The target is a DUF1292 domain-containing protein from Negativicutes.

Target sequence: MKVRYIGPNQGVDAFTSNKIYAVVGVKVPWIKIIDDSGEDYVYLINEPRLLDSEVSGKFEIVEDDENGTLKKAFDEAKKWANPN

Starting minibinder sequence: QNISEEDEEILSEAKELIDQIIAESDEETAEKLREAFGSMDSSGSGDDRKVENVIADLVPEKLAGKAQKLLQLMTRLRTESRKLFKEFLRYLQ

Predicted starting complex, target first:
């Protein structure tokens, strides 16, 4: 499973614009990604940013599994962005 | 340093949320959370971002809403007051 980061570069060792990252875990509302540091960290599906970032980017699904795990997680995370 | 009342309230809410998550988790999950938090401090490598991994990995889906709110509060603390964020990390232990 893989996602592309769309947005400004995030920190030195987190995300680079238009780069593709391997997803190693999915648990709504998070995904676990091997970022530019080479280590795994959790990021909110709807708001992938570092601690001191003023601007959040977004993830685009590049490669999903046969069950659509990323698609299902992204759809469910939209509900978390607008909690009751 | 100037620590606002808002920052202290965020810290208090974060403490309350992690306490609720632990109390509402089954005993196995609660024990894993406590062990992981203690183990992070003893490893001493200084990457405090792994705390979010521990919470996201271990918290059951039924408590994911509380965990999301907690991680949002932790992000605000880390951004606005490093001192209070470190106090929160000590509280976890």
């Amino acid at each position: 499973m893989k996602v592309r980061y769309i947005g400004p570069n995030q920190g030195v060792d987190a995300f680079t614009s238009n780069k593709i990252y391997a997803v190693v875990g999915v648990k709504v509302p998070w995904i676990k990604i091997i970022d530019d540091s080479g280590e795994d960290y959790v990021y909110l599906i709807n708001e992938p940013r570092l601690l001191d970032s003023e601007v959040s980017g977004k993830f685009e699904i590049v490669e999903d599994d046969e069950n659509g795990t990323l698609k299902k997680a992204f759809d469910e995370a939209k509900k978390w962005a607008n909690p009751n | 340093q100037n620590i606002s009342e808002e920052d202290e309230e965020i810290l208090s809410e974060a403490k309350e949320l992690i306490d609720q998550i632990i109390a509402e988790s089954d005993e196995e999950t609660a024990e894993k959370l406590r062990e992981a938090f203690g183990s992070m401090d003893s490893s001493g490598s200084g990457d405090d971002r792994k705390v979010e991994n521990v919470i996201a990995d271990l918290v059951p889906e039924k408590l994911a809403g509380k965990a999301q709110k907690l991680l949002q509060l932790m992000t605000r603390l880390r951004t606005e007051s490093r001192k209070l964020f470190k106090e929160f990390l000590r509280y976890l232990q």

None of these binders has been made or assayed, so all structures and binding effects are predictions.

The first mutation, Thr79Lys, replaces a threonine in binder helix 4 that hydrogen-bonds to the backbone of target Leu51. Predicted affinity turns out much higher, and this mutant becomes the reference, the design on which further mutations are made and judged. The lysine forms a salt bridge with target Glu54. Binder Arg49, Glu52 and Val59 gain packing against target Leu50, Leu51 and Trp30, respectively, while some other contacts lapse. This rearrangement may matter as much as the new charge pair.

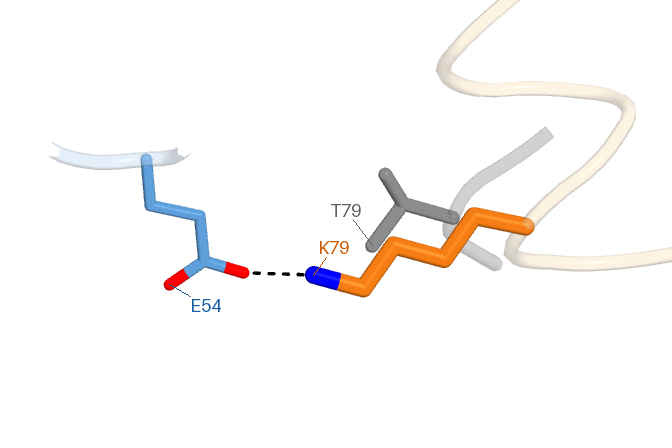
Thr79Lys near target Glu54, with the old side chain in gray overlaid on the new pose, the new one in orange and the target in blue. The close-ups each come from a single predicted structure, whose polar contacts are dashed; a bond that most other predictions lack is treated as absent in the text.

Asp47Glu+Ala56Pro alters a loop aspartate that grazes target Tyr41 and a helix 3 alanine that rests against target Trp30 and Val42, its backbone hydrogen-bonded to Lys27. The mutant shows greatly reduced predicted binding. No reliable bound structure emerges. Proline probably disrupts the helix, although the mutations are not examined separately.

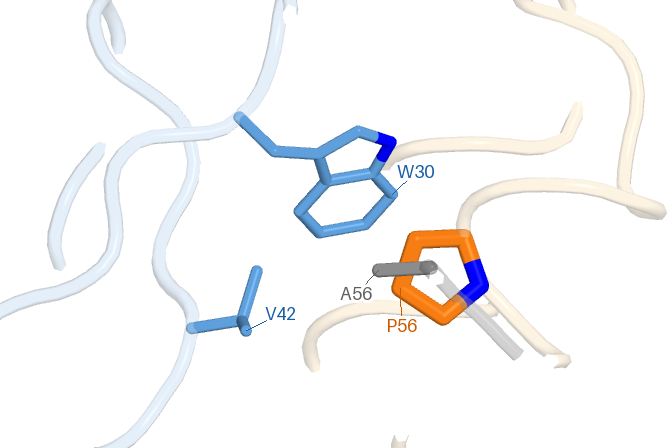
Ala56Pro with target Trp30 and Val42.

Glu52Ala shortens a helix 3 glutamate lying against target Leu51. The mutation is expected to strengthen binding and is carried forward. The alanine makes only marginal contact with target Val42, and binder Asp57 and Ala64 lose contact with target Lys32 and Trp80, respectively. The contacts do not explain the gain, but removing a carboxylate from a hydrophobic surface may lower the cost of shedding water.

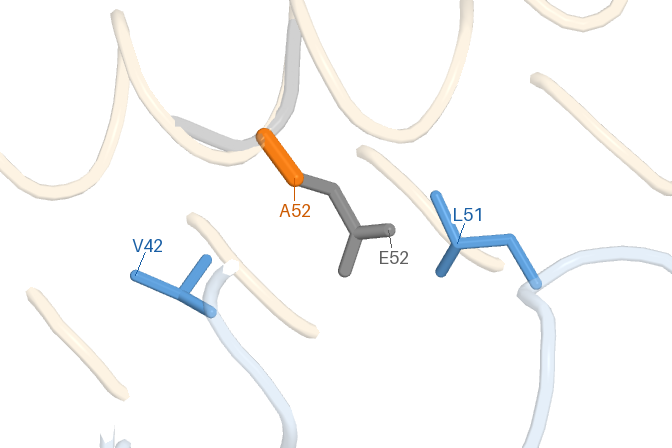
Glu52Ala with target Val42 and Leu51.

Thr75Val exchanges a hydroxyl for a methyl group where helix 4 meets target Leu51 and Asp52. Computed affinity is essentially unchanged, and the reference stays. Valine covers the same residues, suggesting that the hydroxyl is dispensable.

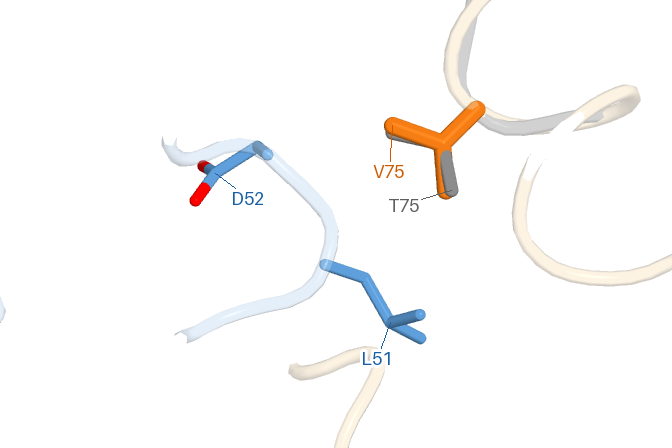
Thr75Val with target Leu51 and Asp52.

Ala64Phe enlarges a helix 4 residue that sits against target Pro29 and Trp30. This mutant shows reduced binding in the prediction. The ring touches target Lys27 and Trp30, while binder Val59 loses its backbone hydrogen bond to the former and its packing on the latter. The added bulk appears to displace the neighboring binder loop.

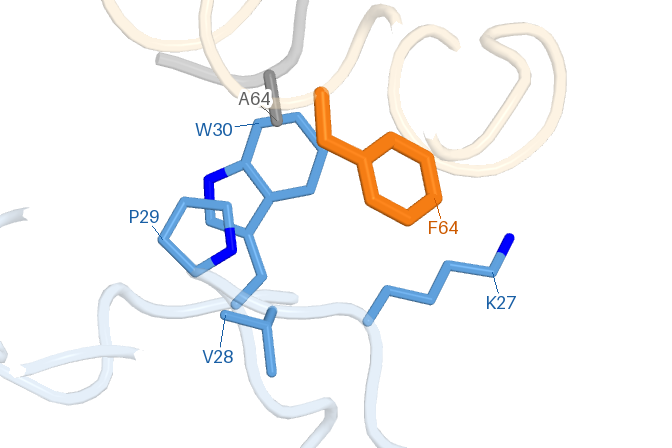
Ala64Phe with target Lys27, Val28, Pro29 and Trp30.

Gly65Tyr+Thr75Val changes a helix 4 glycine that scarcely reaches target Trp80, together with the threonine beside target Leu51 and Asp52. The pair is predicted to strengthen binding, and both mutations enter the reference. Tyr65 packs against target Pro29, Leu44 and Trp80 and hydrogen-bonds to Asn46. Binder Glu61 gains contacts with target Val28 and Trp80, although binder Lys79 loses its salt bridge. Since Thr75Val alone is neutral, the tyrosine probably supplies the gain by covering a largely hydrophobic patch that glycine leaves open.

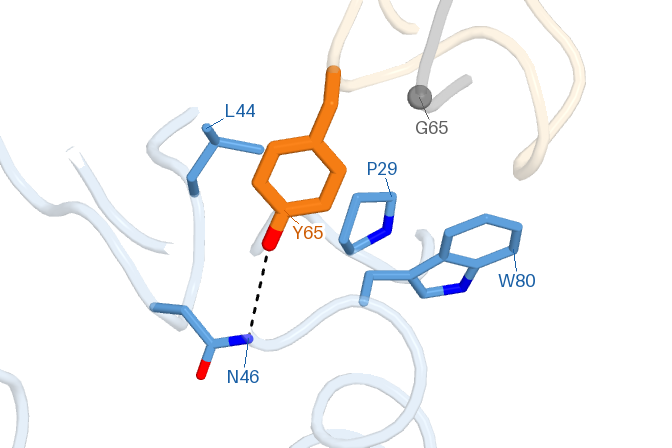
Gly65Tyr with target Pro29, Leu44, Asn46 and Trp80.

In Asn53Thr+Glu61Asp, the original helix 3 asparagine hydrogen-bonds to the backbone of target Asp40 and Val42 and leans on Tyr41. The helix 4 glutamate contacts target Val28 and Trp80 and pairs with target Lys79. Modelled affinity turns out lower. Thr53 keeps the bond to Val42 but not to Asp40, and the shorter Asp61 only brushes target Lys27 and Trp80. Either loss could contribute.

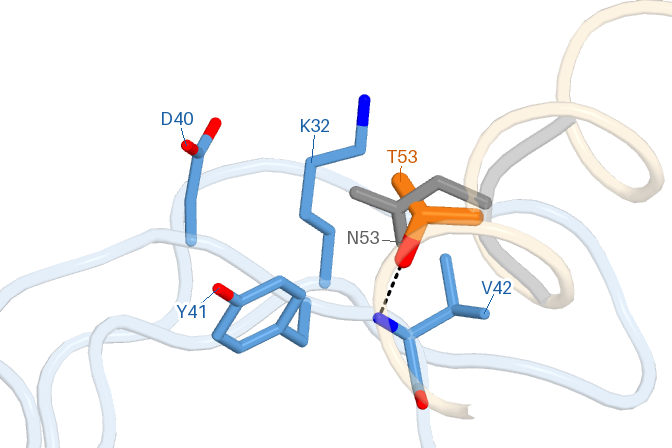
Asn53Thr with target Lys32, Asp40, Tyr41 and Val42.

Gln72Glu places a charge on a helix 4 residue that hydrogen-bonds to target Arg49 and touches target Leu51. The mutant shows about the same predicted binding and is not retained. Glu72 forms a salt bridge with target Arg49 but also lies near target Glu47, so attraction and repulsion may cancel.

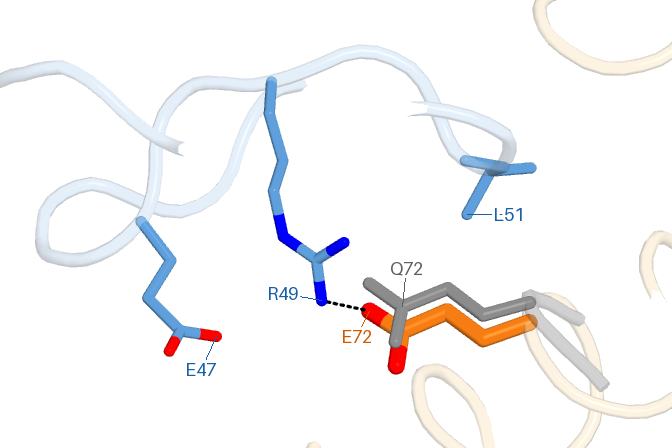
Gln72Glu with target Glu47, Arg49 and Leu51.

Asn53Thr alone revisits the asparagine that spans the backbone of target Asp40 and Val42. It is expected to weaken binding. The bond to Asp40 again disappears, and binder Glu61, though not mutated, loses its hold on target Val28 and Trp80. Threonine seems too short to replace an amide that can both donate and accept hydrogen bonds along the target strand.

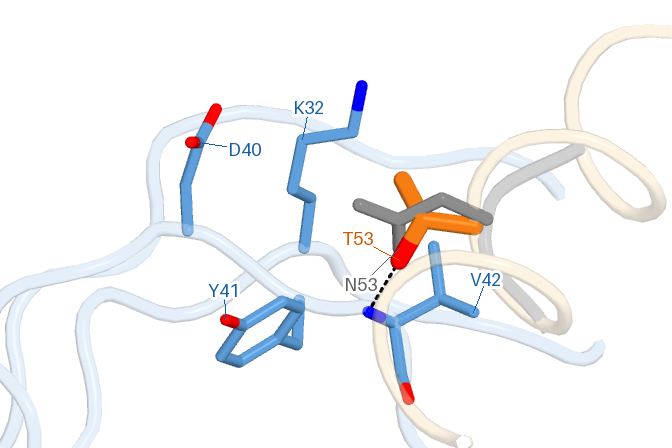
Asn53Thr as a single mutation, with target Lys32, Asp40, Tyr41 and Val42.

Lys50Arg+Lys79Ile replaces a helix 3 lysine resting on target Tyr41 and a helix 4 lysine that now has no stable partner. Predicted affinity is little changed, and neither mutation is kept. Arg50 maintains the contact with Tyr41, and Ile79 only skims target Asp52. The charge at binder position 79 thus appears unnecessary in this background.

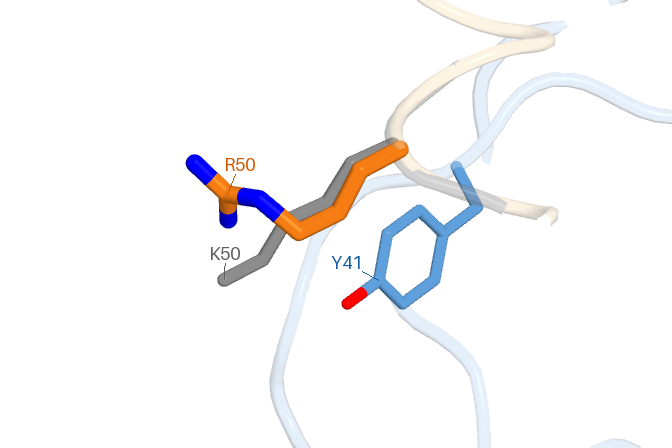
Lys50Arg with target Tyr41.

Ala56Tyr puts a large ring on helix 3, where alanine contacts target Lys27, Trp30 and Val42. The mutant shows reduced computed binding. Tyrosine retains those partners and adds target Lys32 and the backbone of Val26, but binder Glu61 loses its packing on target Val28 and its hydrogen bond to Trp80. Accommodating the ring probably shifts the binder at a cost that the added contacts do not repay.

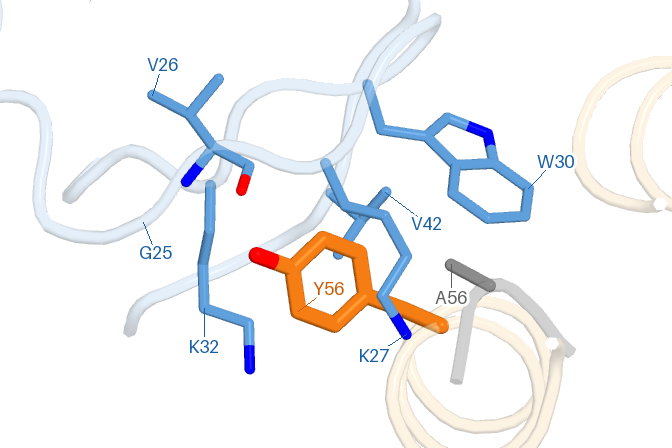
Ala56Tyr with target Val26, Lys27, Trp30, Lys32 and Val42.

Glu8Arg+Gly46Lys adds positive charge in helix 1 and a binder loop, at positions without persistent target contacts. The prediction is that binding stays about the same, and the reference stands. Neither new side chain engages the target, so net charge alone seems to offer little.

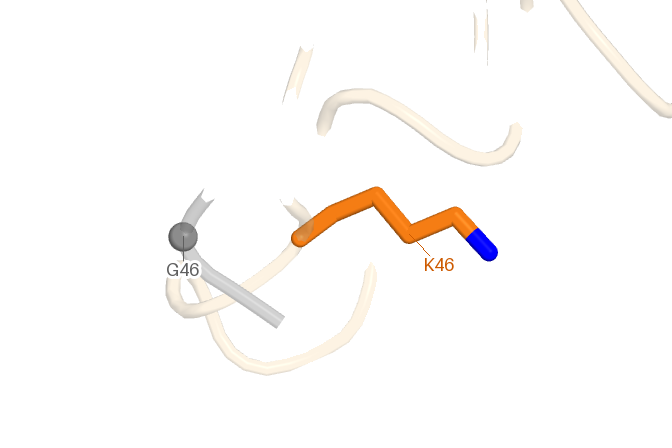
Gly46Lys in the double mutant, with no target residue close enough to draw.

Gly46Lys alone changes only the loop glycine, which lies clear of the target. Computed affinity again turns out similar, and the mutation is dropped. The lysine finds no partner and presumably faces solvent.

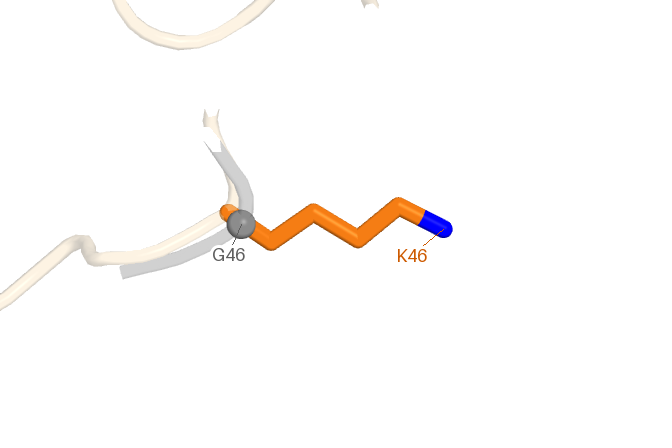
Gly46Lys as a single mutation, with no target residue within drawing range.

Val59Trp enlarges the loop valine that lies against target Trp30 and hydrogen-bonds through its backbone to target Lys27. The mutant shows weaker modelled binding. Tryptophan instead packs against Lys27 and bonds to the backbone of target Val28, while binder Glu61 loses contact with Val28 and binder Gln68 loses its hydrogen bond to Trp30. The indole is probably too large to preserve the fit around Trp30.

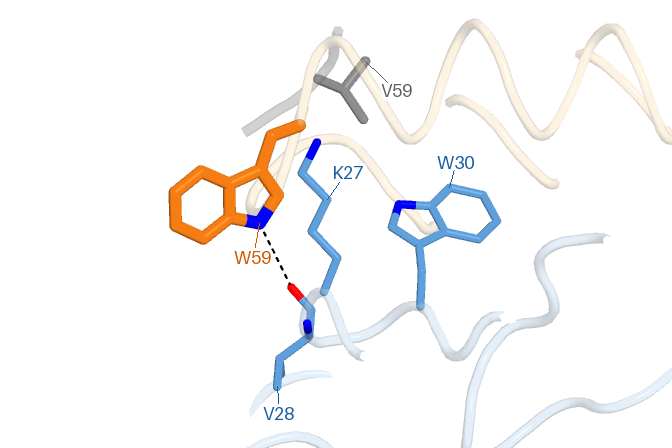
Val59Trp with target Lys27, Val28 and Trp30.

Glu61Arg reverses the charge of a helix 4 residue that contacts target Val28 and Trp80, pairs with target Lys79 and lies near target Glu76. Binding is expected to remain much the same, so the glutamate stays. Arginine forms a salt bridge with Glu76 and still touches Trp80. With both charges on offer, this target helix apparently accepts either long side chain.

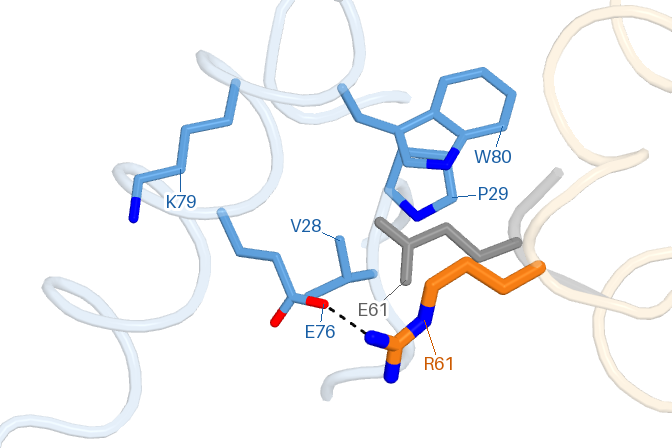
Glu61Arg with target Val28, Pro29, Glu76, Lys79 and Trp80.

Asn53Phe substitutes an aromatic ring for the helix 3 amide bonded to the backbone of target Asp40 and Val42. Predicted affinity turns out far lower. The ring lies against target Lys32, Asp40 and Tyr41 but cannot replace the hydrogen bonds, and probably leaves polar backbone groups covered without partners.

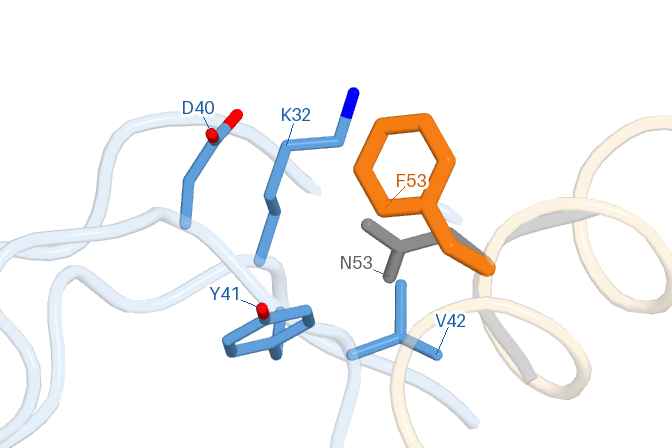
Asn53Phe with target Lys32, Asp40, Tyr41 and Val42.

Lys79Arg conserves the charge of the helix 4 lysine, which lacks a lasting target contact. The mutant shows essentially unchanged predicted binding and is not adopted. Arginine hardly reaches target Asp52, consistent with a position that is now peripheral.

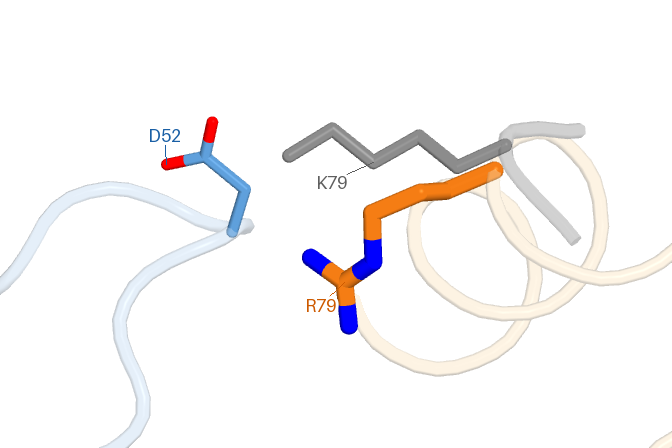
Lys79Arg with target Asp52.

Lys50Phe replaces the helix 3 lysine that leans on target Tyr41. The mutation is computed to leave binding about level, and the reference is kept. Phenylalanine makes only glancing contact with Tyr41, while binder Lys62 gains contact with target Trp80. Position 50 seems to depend little on side-chain type.

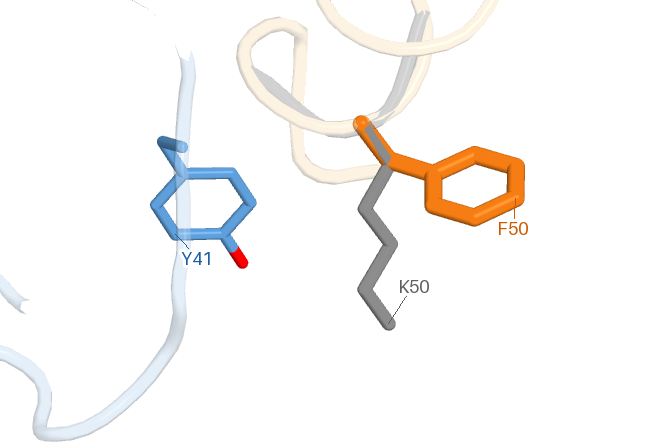
Lys50Phe with target Tyr41.

Ala52Tyr+Ala56Asn enlarges two helix 3 alanines, the first just reaching target Val42 and the second contacting target Lys27, Trp30 and Val42. Modelled affinity turns out lower. Tyr52 hydrogen-bonds to target Trp30 and packs against it, Val42 and Leu51. Asn56 keeps the alanine's partners, and binder Glu61 loses contact with target Val28. Crowding is a plausible cause, but it cannot be assigned to either mutation.

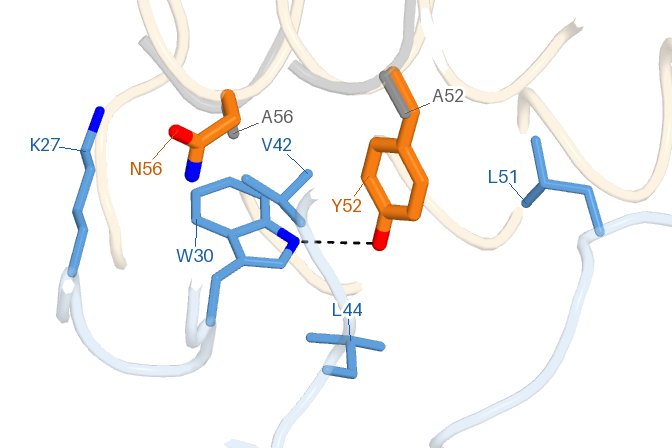
Ala52Tyr+Ala56Asn with target Lys27, Trp30, Val42, Leu44 and Leu51.

The best design overall is Glu52Ala+Gly65Tyr+Thr75Val+Thr79Lys. Its interface is modelled with confidence, and its predicted binding is much stronger than that of the starting design.

Final sequence: QNISEEDEEILSEAKELIDQIIAESDEETAEKLREAFGSMDSSGSGDDRKVANVIADLVPEKLAYKAQKLLQLMVRLRKESRKLFKEFLRYLQ

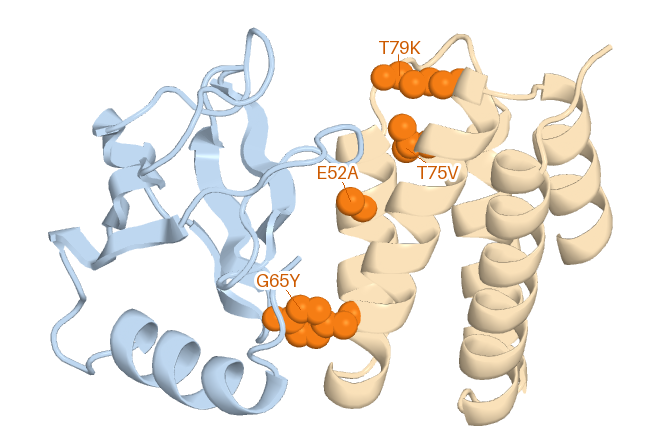
The final complex, with the target in pale blue, the binder in pale orange and the mutated side chains as orange spheres.

Against this target, the predictions favor an interface carried by binder helices 3 and 4 and the loop between them. Position 53 prefers asparagine, whose amide bonds to the backbone of target Asp40 and Val42. Position 65 benefits from a tyrosine that covers target Pro29, Leu44 and Trp80 and reaches Asn46. Compact side chains suit the surface around target Trp30 and Val42: alanine at 52, 56 and 64, and valine at 59. Binder Arg49 forms salt bridges with target Asp13 and Asp35, although no mutant tests its importance.

Lysine in place of threonine at 79 gives a large predicted gain in the starting design, yet the position later tolerates arginine or, alongside Lys50Arg, isoleucine. Positions 50, 72 and 75 accept the substitutions tried, and 61 accepts a long side chain of either charge. Positive charge added away from the interface brings no computed benefit. The predictions argue against proline within helix 3, loss of the amide at 53, and bulky residues at 56, 59 or 64, even where these create new contacts.